The target is a DUF4198 domain-containing protein from Sphingomonadales, and the binder is a nanobody, a single antibody domain that reaches its target mainly through three loops, CDR1, CDR2 and CDR3. All structures and binding effects described here are computed; none has been measured in the laboratory.

Target sequence: MWRNIAITALIGLSGMQPVSAHAAETYRVQGGLLAQFHIFFDPQKYRDWREGKGGFDEATAVPAKLADVPFLVMVAVGDCKAGANGNCNVTADYTVFDPSGKKVVDNPGRKIWTKAAQREGIVAFSEDPVPAMLQSSDPPGSYRLHVVLHDNNADTTLEMERVLVLEARP

Starting nanobody sequence: EVQLQASGGGLVQPGGSLRLSCAASGIDLEDVLMSWYRQAPGKQREVVATILFLDVTFYQDSVEGRFTISRDMAKNTVYLQMNSLKPEDTAVYFCNALDFGEDADEYWGQGTQVTVSS

Predicted starting complex, target first:
């Protein structure tokens, strides 16, 4: 039940930032591939995104009452290279780093899009969305969700990262 | 008004099976996140299984491979199929709906007792 949606990305302009500060990325173009990287707790926000009715999910905090609540990691891609059969072959390696910088998740080779290449300007939503959860027993702080996308037909990669902050219990 | 009616608990031998049902009214399952929780004697309530949109499922490690959460949108009902039951699965089981509003409101069903004993 995948539908292609034209998505207008909004890039915010930020003022001067310290060299060590990084903004969360919800889209990127790299190596000929366009990608979007979102998280969803709320099924209505996911539907709005699919239908182009709202902005992207910009949540950066997991409040205590959403600890132990699973969410869905969604990637959408456009402009992937068609192989000889007309199909793309895009996969993702996910990693998660805890607040101390330790890798706590290593989930390679997840399928993103292996069906027909889309027309220019159209994105395809991941065939294999990934559930994830931050537990109330996990250390509070910043979790970095990192993805490496492989356009295997083009032999190129694209990297993105989201940051989720698990809030301490009051 | 939202109501969650859980049923299907009972007494079963180790290795047996039970199917829990949670009929929802006053909400549509497409708008909420549905979970099964359990509370064993002397323990805190814990999430057992969750069904997300796109029918993506999430399971507690101790039940993965033995329990299956599913839903029937036409009946507005969520199920928990419990196979290969063990004494440590003995608990009161609760269904839960999480509605993502301003405060992420929760709705709870009445518990149904599951007892696994010889």
């Amino acid at each position: 039940m995948w539908r292609n949606i034209a998505i207008t990305a909004l890039i915010g302009l930020s003022g001067m930032q310290p060299v060590s500060a990084h903004a969360a990325e919800t889209y990127r173009v790299q190596g000929g591939l366009l990608a979007q990287f979102h998280i969803f707790f709320d099924p209505q926000k996911y539907r709005d995104w699919r239908e182009g009715k709202g902005g992207f999910d910009e949540a950066t905090a997991v409040p205590a009452k959403l600890a132990d609540v699973p969410f869905l990691v969604m990637v959408a891609v456009g402009d992937c290279k068609a192989g000889a059969n007309g199909n793309c072959n895009v996969t993702a390696d996910y990693t998660v780093f805890d607040p101390s910088g330790k890798k706590v998740v290593d989930n390679p080779g997840r399928k993103i899009w292996t069906k027909a290449a889309q027309r220019e300007g159209i994105v395809a939503f991941s065939e294999d969305p990934v559930p994830a959860m931050l537990q109330s027993s996990d250390p509070p702080g910043s979790y970095r969700l990192h993805v490496v996308l492989h356009d295997n037909n083009a032999d190129t990669t694209l990297e993105m990262e989201r940051v989720l902050v698990l809030e301490a219990r009051p | 008004e939202v109501q969650l009616q859980a049923s299907g608990g009972g007494l079963v031998q180790p290795g047996g099976s039970l199917r829990l049902s949670c009929a929802a009214s006053g909400i549509d399952l497409e708008d909420v996140l549905m979970s099964w929780y359990r509370q064993a004697p002397g323990k805190q309530r814990e999430v057992v299984a969750t069904i997300l949109f796109l029918d993506v499922t999430f399971y507690q490690d101790s039940v993965e491979g033995r329990f299956t959460i599913s839903r029937d949108m036409a009946k507005n009902t969520v199920y928990l199929q419990m196979n290969s039951l063990k004494p440590e699965d003995t608990a009161v089981y609760f269904c839960n709906a999480l509605d993502f509003g301003e405060d992420a409101d929760e709705y709870w069903g009445q518990g149904t007792q599951v007892t696994v004993s010889s």

Residues are numbered sequentially along each chain as shown, not by an antibody numbering scheme.

The site on the target combines an oily surface with a charged rim. Phe40, Phe71, Leu72, Val130 and Pro131 lie in strands, with Phe41, Val69, Pro70, Pro129 and Met133 in nearby loops. A helical stretch adds Pro43, Gln44 and Tyr46, along with the positively charged Arg47 and Arg50. Lys65 and Leu66 are also helical, while Asp42 and Asp68 bring negative charge to the loops.

In the starting model, CDR2 covers much of the oily surface. The binder's Leu52 packs against the target's Pro70, Phe71 and Leu72; its Phe53 against Phe40, Pro43, Tyr46 and Leu72; its Val56 against Leu72 and Pro131; and its Phe58 against Pro70, Pro131 and Met133. In CDR1, Asp31 forms a salt bridge with the target's Arg47, and the backbone of Glu30 hydrogen-bonds to the same arginine. In CDR3, Phe100 packs against Phe41, Asp42, Pro43 and Val69, Leu98 packs against Val69, and the backbone of Asp103 hydrogen-bonds to Lys65. This design is the first running best.

The first mutant combines Leu29Ile and Glu30Asp in CDR1 with Phe100Gly in CDR3. It ranks lower than the starting design, which remains the running best. Residue 29 has no steady target contact in either form, and residue 30 keeps its backbone hydrogen bond to the target's Arg47. The visible loss is at position 100, where glycine only grazes the target's Phe41 and Asp42. Losing the aromatic side chain probably contributes, though the three mutations are not separated.

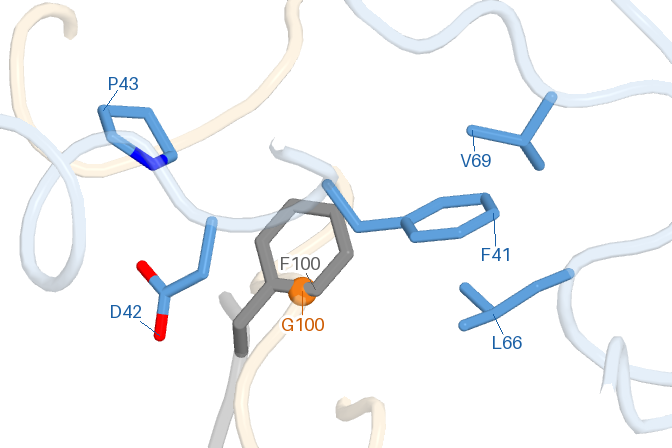
Phe100Gly in close-up, with the old side chain in gray, the new residue in orange and the target's Phe41, Asp42, Pro43, Leu66 and Val69 in blue. The close-ups each come from a single predicted structure, whose polar contacts are dashed; some don't hold up in repeat predictions, and the text doesn't count them.

The next mutant carries Glu102Val in CDR3. Its predicted binding is about the same as that of the running best, which is retained. Neither glutamate nor valine has a steady contact with the target, which fits the small effect. The binder's Phe58 does lose its packing on the target's Pro131 in this model, but without a clear change in rank.

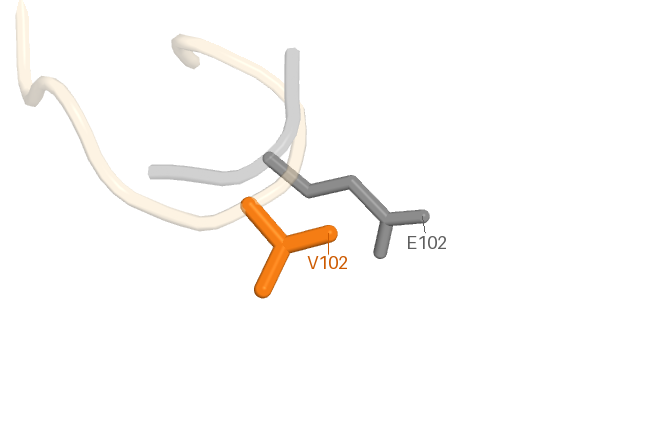
Glu102Val in close-up, where no target residue is near enough to be drawn.

Phe58Met changes a CDR2 residue that lies against the target's prolines. This mutant is predicted to bind better, and Met58 is carried forward in the new running best. Methionine keeps the packing on the target's Pro70 and Pro131 but gives up the contact with Met133. It is still a sizeable oily side chain, so it plausibly suits this surface, but the contacts alone do not explain why it improves on phenylalanine.

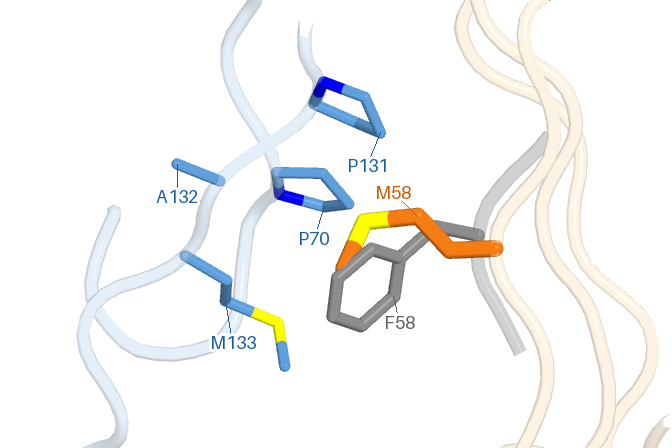
Phe58Met in close-up, with the target's Pro70, Pro131, Ala132 and Met133.

Another mutant joins Leu33Arg in CDR1, Val56Asp in CDR2 and Phe100Leu in CDR3. It ranks far lower, and the running best stands. Before the change, the binder's Leu33 packs on the target's Pro70, Val56 on Leu72 and Pro131, and Phe100 on Phe41, Asp42, Pro43 and Val69. Afterwards the modelling yields no binding pose that can be trusted, so there are no new contacts to interpret. Placing charges at two oily contact positions is a likely problem, but the share of each mutation is unknown.

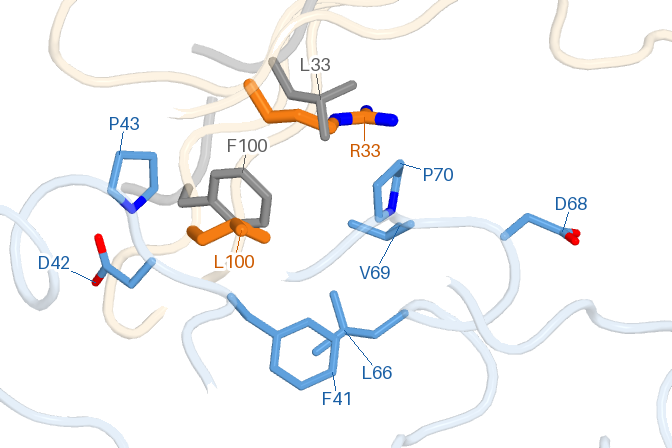
Phe100Leu and Leu33Arg in close-up, with the target's Phe41, Asp42, Pro43, Leu66, Asp68, Val69 and Pro70.

Leu33Val in CDR1 and Leu52Tyr in CDR2 come together in the following mutant. The modelled interaction gets much weaker, and neither mutation is kept. In the running best, the binder's Leu33 touches the target's Pro70, while Leu52 packs on Pro70, Phe71 and Leu72. The mutant again has no dependable pose. Tyrosine is larger and more polar than leucine and may not fit among these oily residues, but the smaller Val33 could also matter.

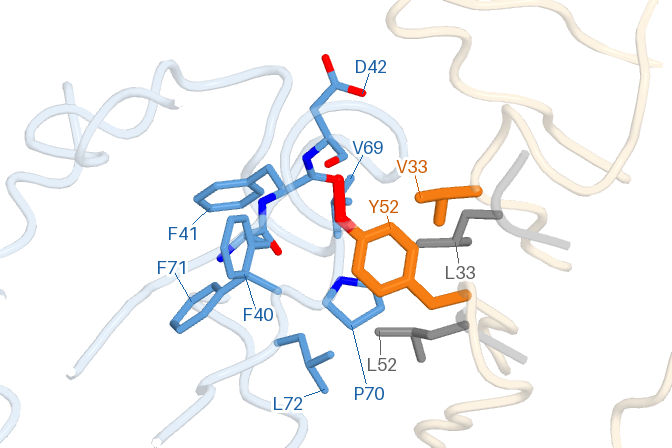
Leu52Tyr and Leu33Val in close-up, with the target's Phe40, Phe41, Asp42, Val69, Pro70, Phe71 and Leu72.

In CDR1, Asp31Ser is paired with Val32Ile. The pair is predicted to bind worse, so the running best does not change. Asp31 starts with a salt bridge to the target's Arg47; Ser31 has only faint contact with that arginine and Pro43. Residue 32 loses its already slight touch on Pro43. Serine has no charge to offer Arg47, a probable reason for the decline. New packing by the binder's Met58 on the target's Trp2 and Ala132 does not make up for it.

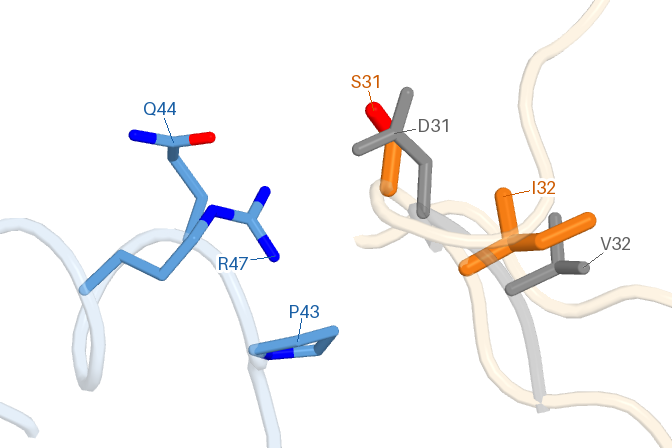
Asp31Ser and Val32Ile in close-up, with the target's Pro43, Gln44 and Arg47.

Phe53Tyr alters the centre of CDR2 by a single hydroxyl group. The mutant ranks far lower and is set aside. Phe53 packs on the target's Phe40, Pro43, Tyr46 and Leu72. Tyr53 keeps the last three and forms a side-chain hydrogen bond to the backbone of Phe40, so the contact list shows no obvious cause for so large a drop. One possibility is that a polar group is costly in this oily setting.

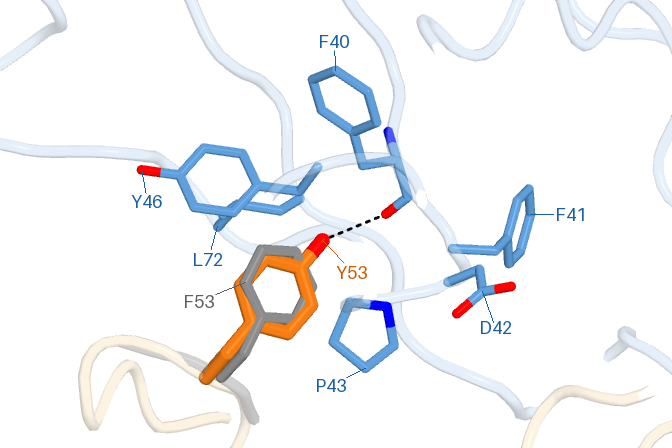
Phe53Tyr in close-up, with the target's Phe40, Phe41, Asp42, Pro43, Tyr46 and Leu72.

The same Phe53Tyr also appears in a mutant with Leu33Glu and Phe100Tyr. This combination is predicted to bind far more weakly, and the running best holds. The nanobody now sits differently on the target. Glu33 reaches Tyr46 through packing and a hydrogen bond and forms a salt bridge with Arg50; Tyr53 hydrogen-bonds to Lys115 and packs on Ser126, Glu127 and Pro129; Tyr100 packs on Trp113. With the whole pose changed, the result cannot be assigned to one side chain. It does show that new polar contacts need not add up to better predicted binding.

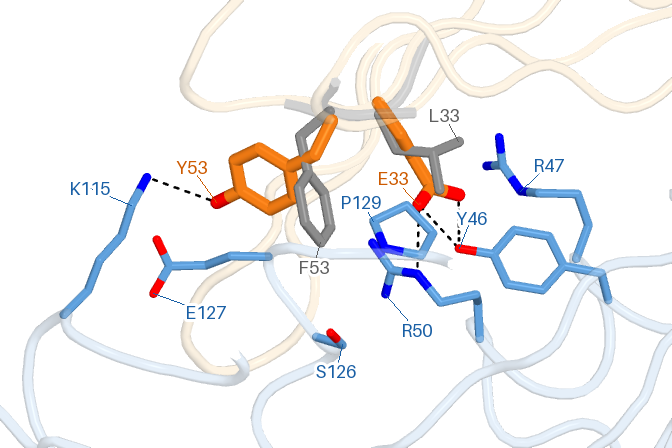
Phe53Tyr and Leu33Glu in close-up, with the old binder laid onto the new pose and the target's Tyr46, Arg47, Arg50, Lys115, Ser126, Glu127 and Pro129.

Leu29Ile, Leu54Pro and Ala104Gly touch all three loops at once. Together they rank lower, leaving the running best in place. Position 29 remains without a steady contact. In CDR2, Leu54 packs on the target's Tyr46 and Met74, whereas Pro54 keeps only Tyr46. Ala104 merely brushes Lys65, and glycine loses even that. Elsewhere the binder's Glu30 gains a salt bridge with Arg47, and Phe100 exchanges Val69 for Leu66, while Leu33 loses Pro70. The reduced packing at position 54 may contribute, but the mutations are not isolated.

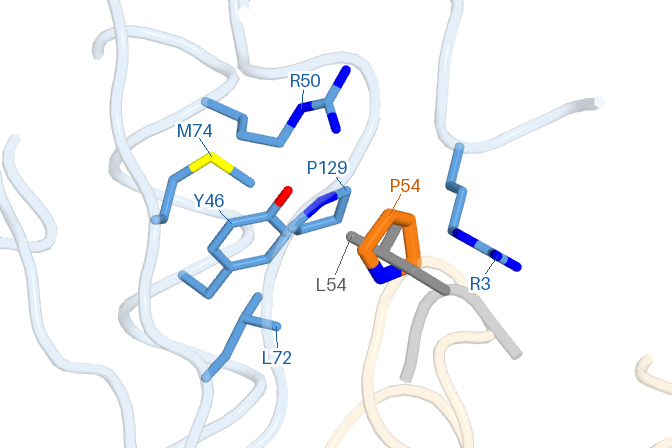
Leu54Pro in close-up, with the target's Arg3, Tyr46, Arg50, Leu72, Met74 and Pro129.

Asp31Ile in CDR1 and Phe53Trp in CDR2 make up another mutant. Its modelled interaction is weaker, and the running best is unchanged. Trp53 keeps every contact made by Phe53 and adds the target's Phe41. Ile31, however, exchanges the salt bridge with Arg47 for slight touches on Pro43, Gln44 and Arg47, and the backbone hydrogen bond from Glu30 to Arg47 also disappears. The lost charge pairing is a likely factor, although the larger Trp53 may have a cost of its own.

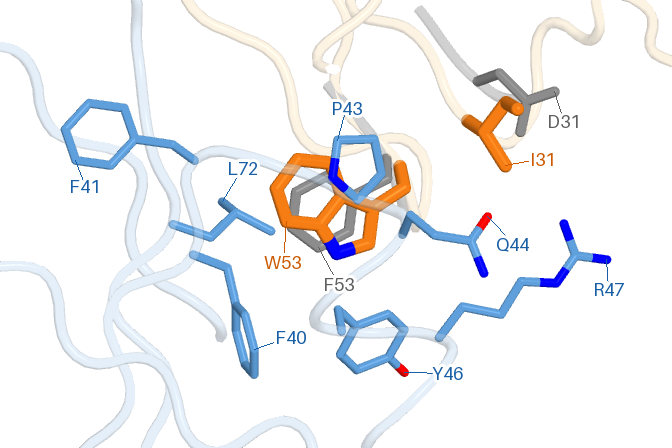
Phe53Trp and Asp31Ile in close-up, with the target's Phe40, Phe41, Pro43, Gln44, Tyr46, Arg47 and Leu72.

Two neighbours in CDR2 change together as Phe53Met and Leu54Glu. This mutant is predicted to bind more tightly, and both mutations enter the running best. Met53 retains the packing of Phe53 on the target's Phe40, Pro43, Tyr46 and Leu72. Glu54 still packs on Tyr46, but also hydrogen-bonds to it and forms a salt bridge with Arg50. A negative side chain beside a positive one is a plausible source of the gain, though the pair does not show how much each mutation provides. In CDR1, Glu30 now packs on Arg47 and Asp31 on Gln44, while Leu33 loses its packing on Pro70.

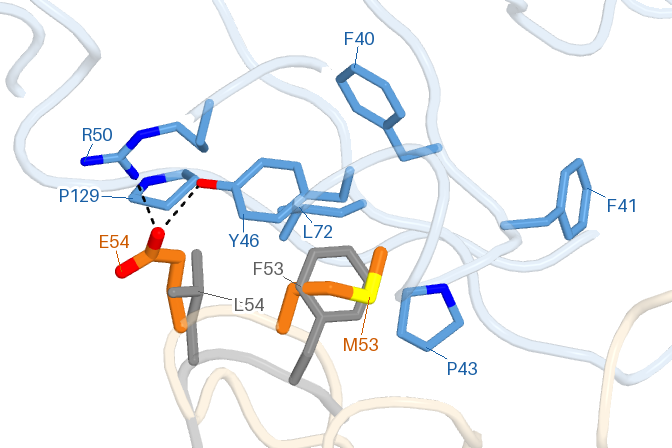
Phe53Met and Leu54Glu in close-up, with the target's Phe40, Phe41, Pro43, Tyr46, Arg50, Leu72 and Pro129.

Phe100Tyr and Ala104Gly form a mutant confined to CDR3. It ranks about level with the running best, so neither mutation is adopted. Phe100 now packs on the target's Phe41, Asp42, Pro43 and Leu66; Tyr100 keeps all but Pro43. The faint touch of Ala104 on Lys65 and Leu66 vanishes with glycine. Tyrosine preserves the aromatic ring, which probably helps it stand in for phenylalanine.

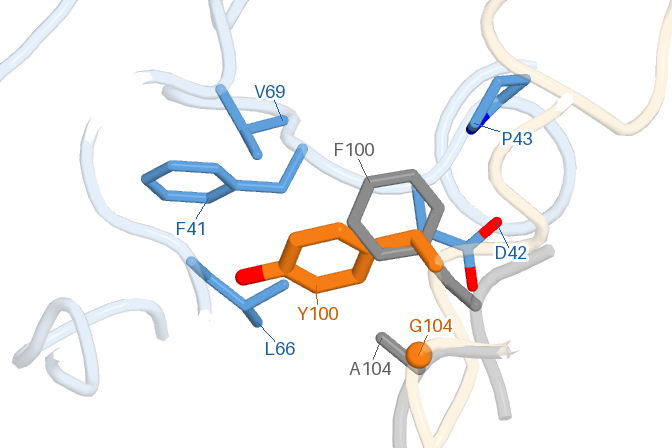
Phe100Tyr and Ala104Gly in close-up, with the target's Phe41, Asp42, Pro43, Leu66 and Val69.

Phe100Tyr is also tested alone. Again the predicted binding hardly moves, and the running best keeps Phe100. The contacts match those of the previous mutant: Phe41, Asp42 and Leu66 remain, and Pro43 is lost. In this setting, then, tyrosine is tolerated at position 100, and adding Ala104Gly to it makes no clear difference.

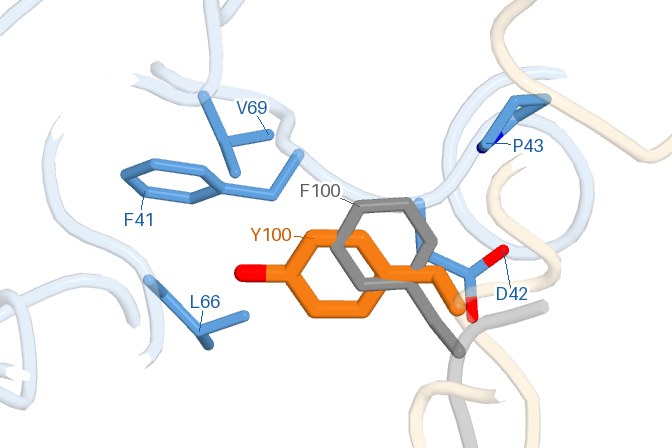
Phe100Tyr on its own in close-up, with the target's Phe41, Asp42, Pro43, Leu66 and Val69.

Glu54His revisits the CDR2 residue facing the target's Arg50. The mutant is predicted to bind worse, and Glu54 stays. Histidine still hydrogen-bonds to and packs on Tyr46, and it gains packing on Pro129, but the salt bridge with Arg50 is gone. Glutamate's negative charge probably matters here. In CDR1, the Glu30 backbone hydrogen bond to Arg47 and the packing of Asp31 on Gln44 are lost as well.

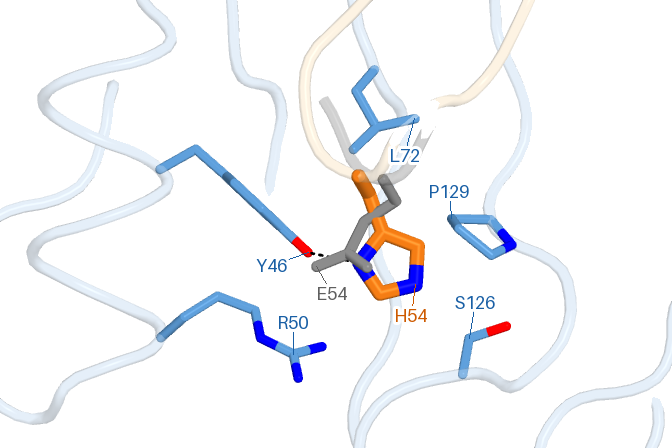
Glu54His in close-up, with the target's Tyr46, Arg50, Leu72, Ser126 and Pro129.

Met58Phe in CDR2 joins Phe100Tyr and Glu106Ser in CDR3. This mutant ranks higher and becomes the running best with all three mutations. Phe58 packs on the target's Pro70, Pro131 and Met133, giving up Ala132; Tyr100 keeps all the contacts of Phe100; residue 106 has no steady contact in either form. The backbone of Asp31 also gains a hydrogen bond to Gln44. Since Phe100Tyr alone was neutral, it does not readily explain the gain, but the contributions of the other two, or of the combination, remain unresolved.

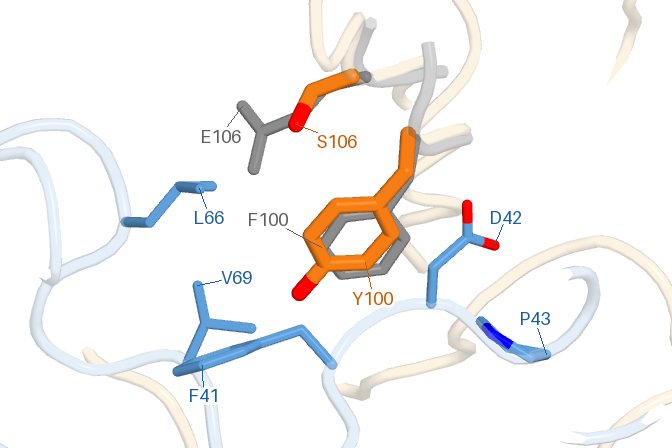
Phe100Tyr and Glu106Ser in close-up, with the target's Phe41, Asp42, Pro43, Leu66 and Val69.

Asp31Tyr replaces the charged CDR1 residue beside the target's Arg47. Its rank is essentially unchanged, and the running best retains Asp31. Tyr31 loses the salt bridge with Arg47 and the backbone hydrogen bond to Gln44, yet it packs on both residues and hydrogen-bonds to Arg47. Nearby, Glu30 replaces its backbone hydrogen bond to Arg47 with a salt bridge. These new interactions plausibly offset the lost ones.

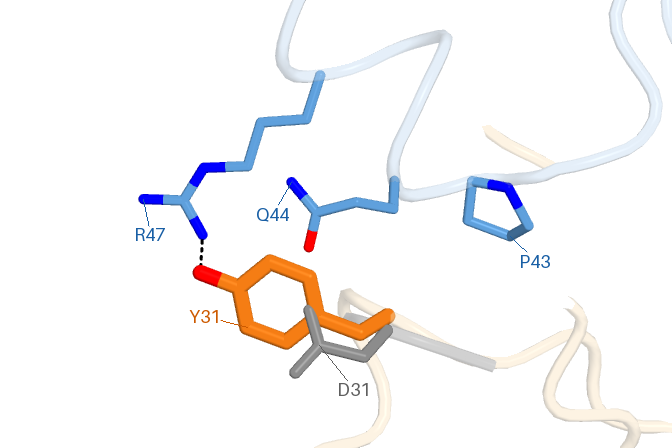
Asp31Tyr in close-up, with the target's Pro43, Gln44 and Arg47.

Tyr100Asp puts a small, charged residue at the CDR3 contact. The mutant ranks lower and is not carried forward. Tyr100 packs on the target's Phe41, Asp42, Pro43 and Leu66, but Asp100 retains only Leu66. Aspartate lacks the aromatic surface, a likely reason for the loss. New packing by the binder's Leu33 on Pro43 and Ala104 on Lys65 does not compensate; Asp31 loses its backbone hydrogen bond to Gln44, and Leu52 its contact with Pro131.

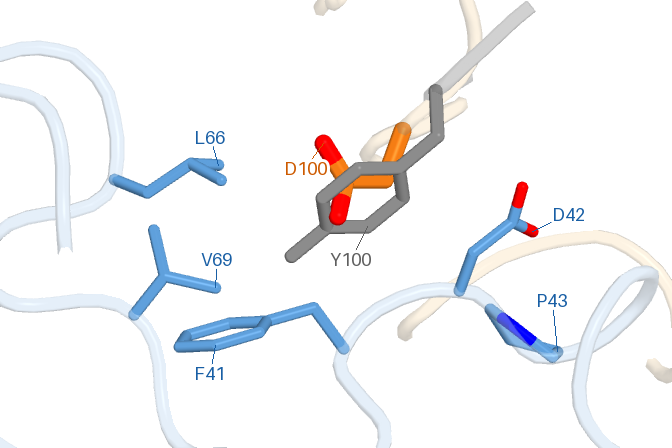
Tyr100Asp in close-up, with the target's Phe41, Asp42, Pro43, Leu66 and Val69.

Asp31Ile and Leu33Gly in CDR1 are combined with Leu52Ile in CDR2. The mutant is predicted to bind far worse, and the running best stands. Ile31 still packs on the target's Gln44 but loses its hydrogen bond there and the salt bridge with Arg47. Gly33 keeps only a trace of contact with Pro43, and Ile52 holds Pro70 and Phe71 but not Pro131. Asp28 and Glu30 form new salt bridges with Arg47, without rescuing the prediction. Lost charge pairing and oily contact probably both contribute, in unknown proportions.

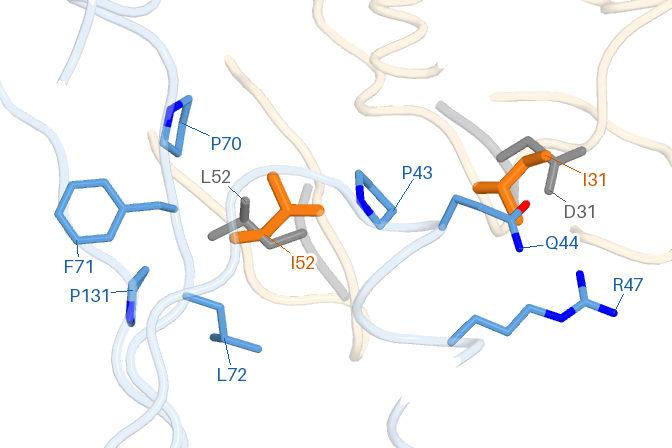
Asp31Ile and Leu52Ile in close-up, with the target's Pro43, Gln44, Arg47, Pro70, Phe71, Leu72 and Pro131.

The overall best is therefore the mutant that brought in Phe58, Tyr100 and Ser106 on top of Met53 and Glu54. It is predicted to bind far better than the starting design, from which it differs by Phe53Met, Leu54Glu, Phe100Tyr and Glu106Ser; position 58 has returned to its original phenylalanine.

Final nanobody sequence: EVQLQASGGGLVQPGGSLRLSCAASGIDLEDVLMSWYRQAPGKQREVVATILMEDVTFYQDSVEGRFTISRDMAKNTVYLQMNSLKPEDTAVYFCNALDYGEDADSYWGQGTQVTVSS

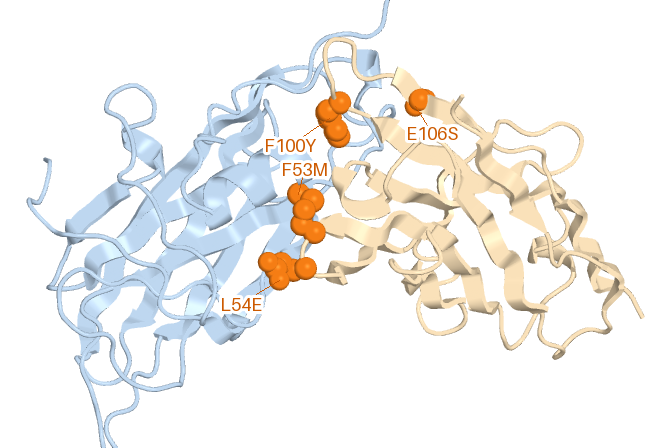
The whole final complex, with the target in pale blue, the binder in pale orange and the side chains that differ from the start shown as orange spheres.

The predictions favor a binder whose CDR2 lays an oily surface on the target and whose charged groups meet the arginines at the rim. At position 53, methionine in the company of Glu54 is favored, while tyrosine is a poor choice even with most contacts intact. Position 54 favors glutamate, which can pair with the target's Arg50; histidine loses that pairing. Position 58 accepts either methionine or phenylalanine against Pro70 and Pro131, with the preference apparently depending on the rest of the design.

Leu52 and Val56 are best kept oily, and Leu33 is best left alone, though the evidence at all three positions comes only from combined mutations. At position 31, a partner for Arg47 is favored: aspartate provides charge, and tyrosine can substitute through packing and a hydrogen bond. Serine and isoleucine appear only in weaker combinations. Position 100 favors an aromatic side chain, either phenylalanine or tyrosine, near Phe41 and Leu66, and aspartate is best avoided. Positions without steady contacts, such as 102, offer more freedom. Above all, a new hydrogen bond or salt bridge is worth most when the oily packing and the overall pose survive with it.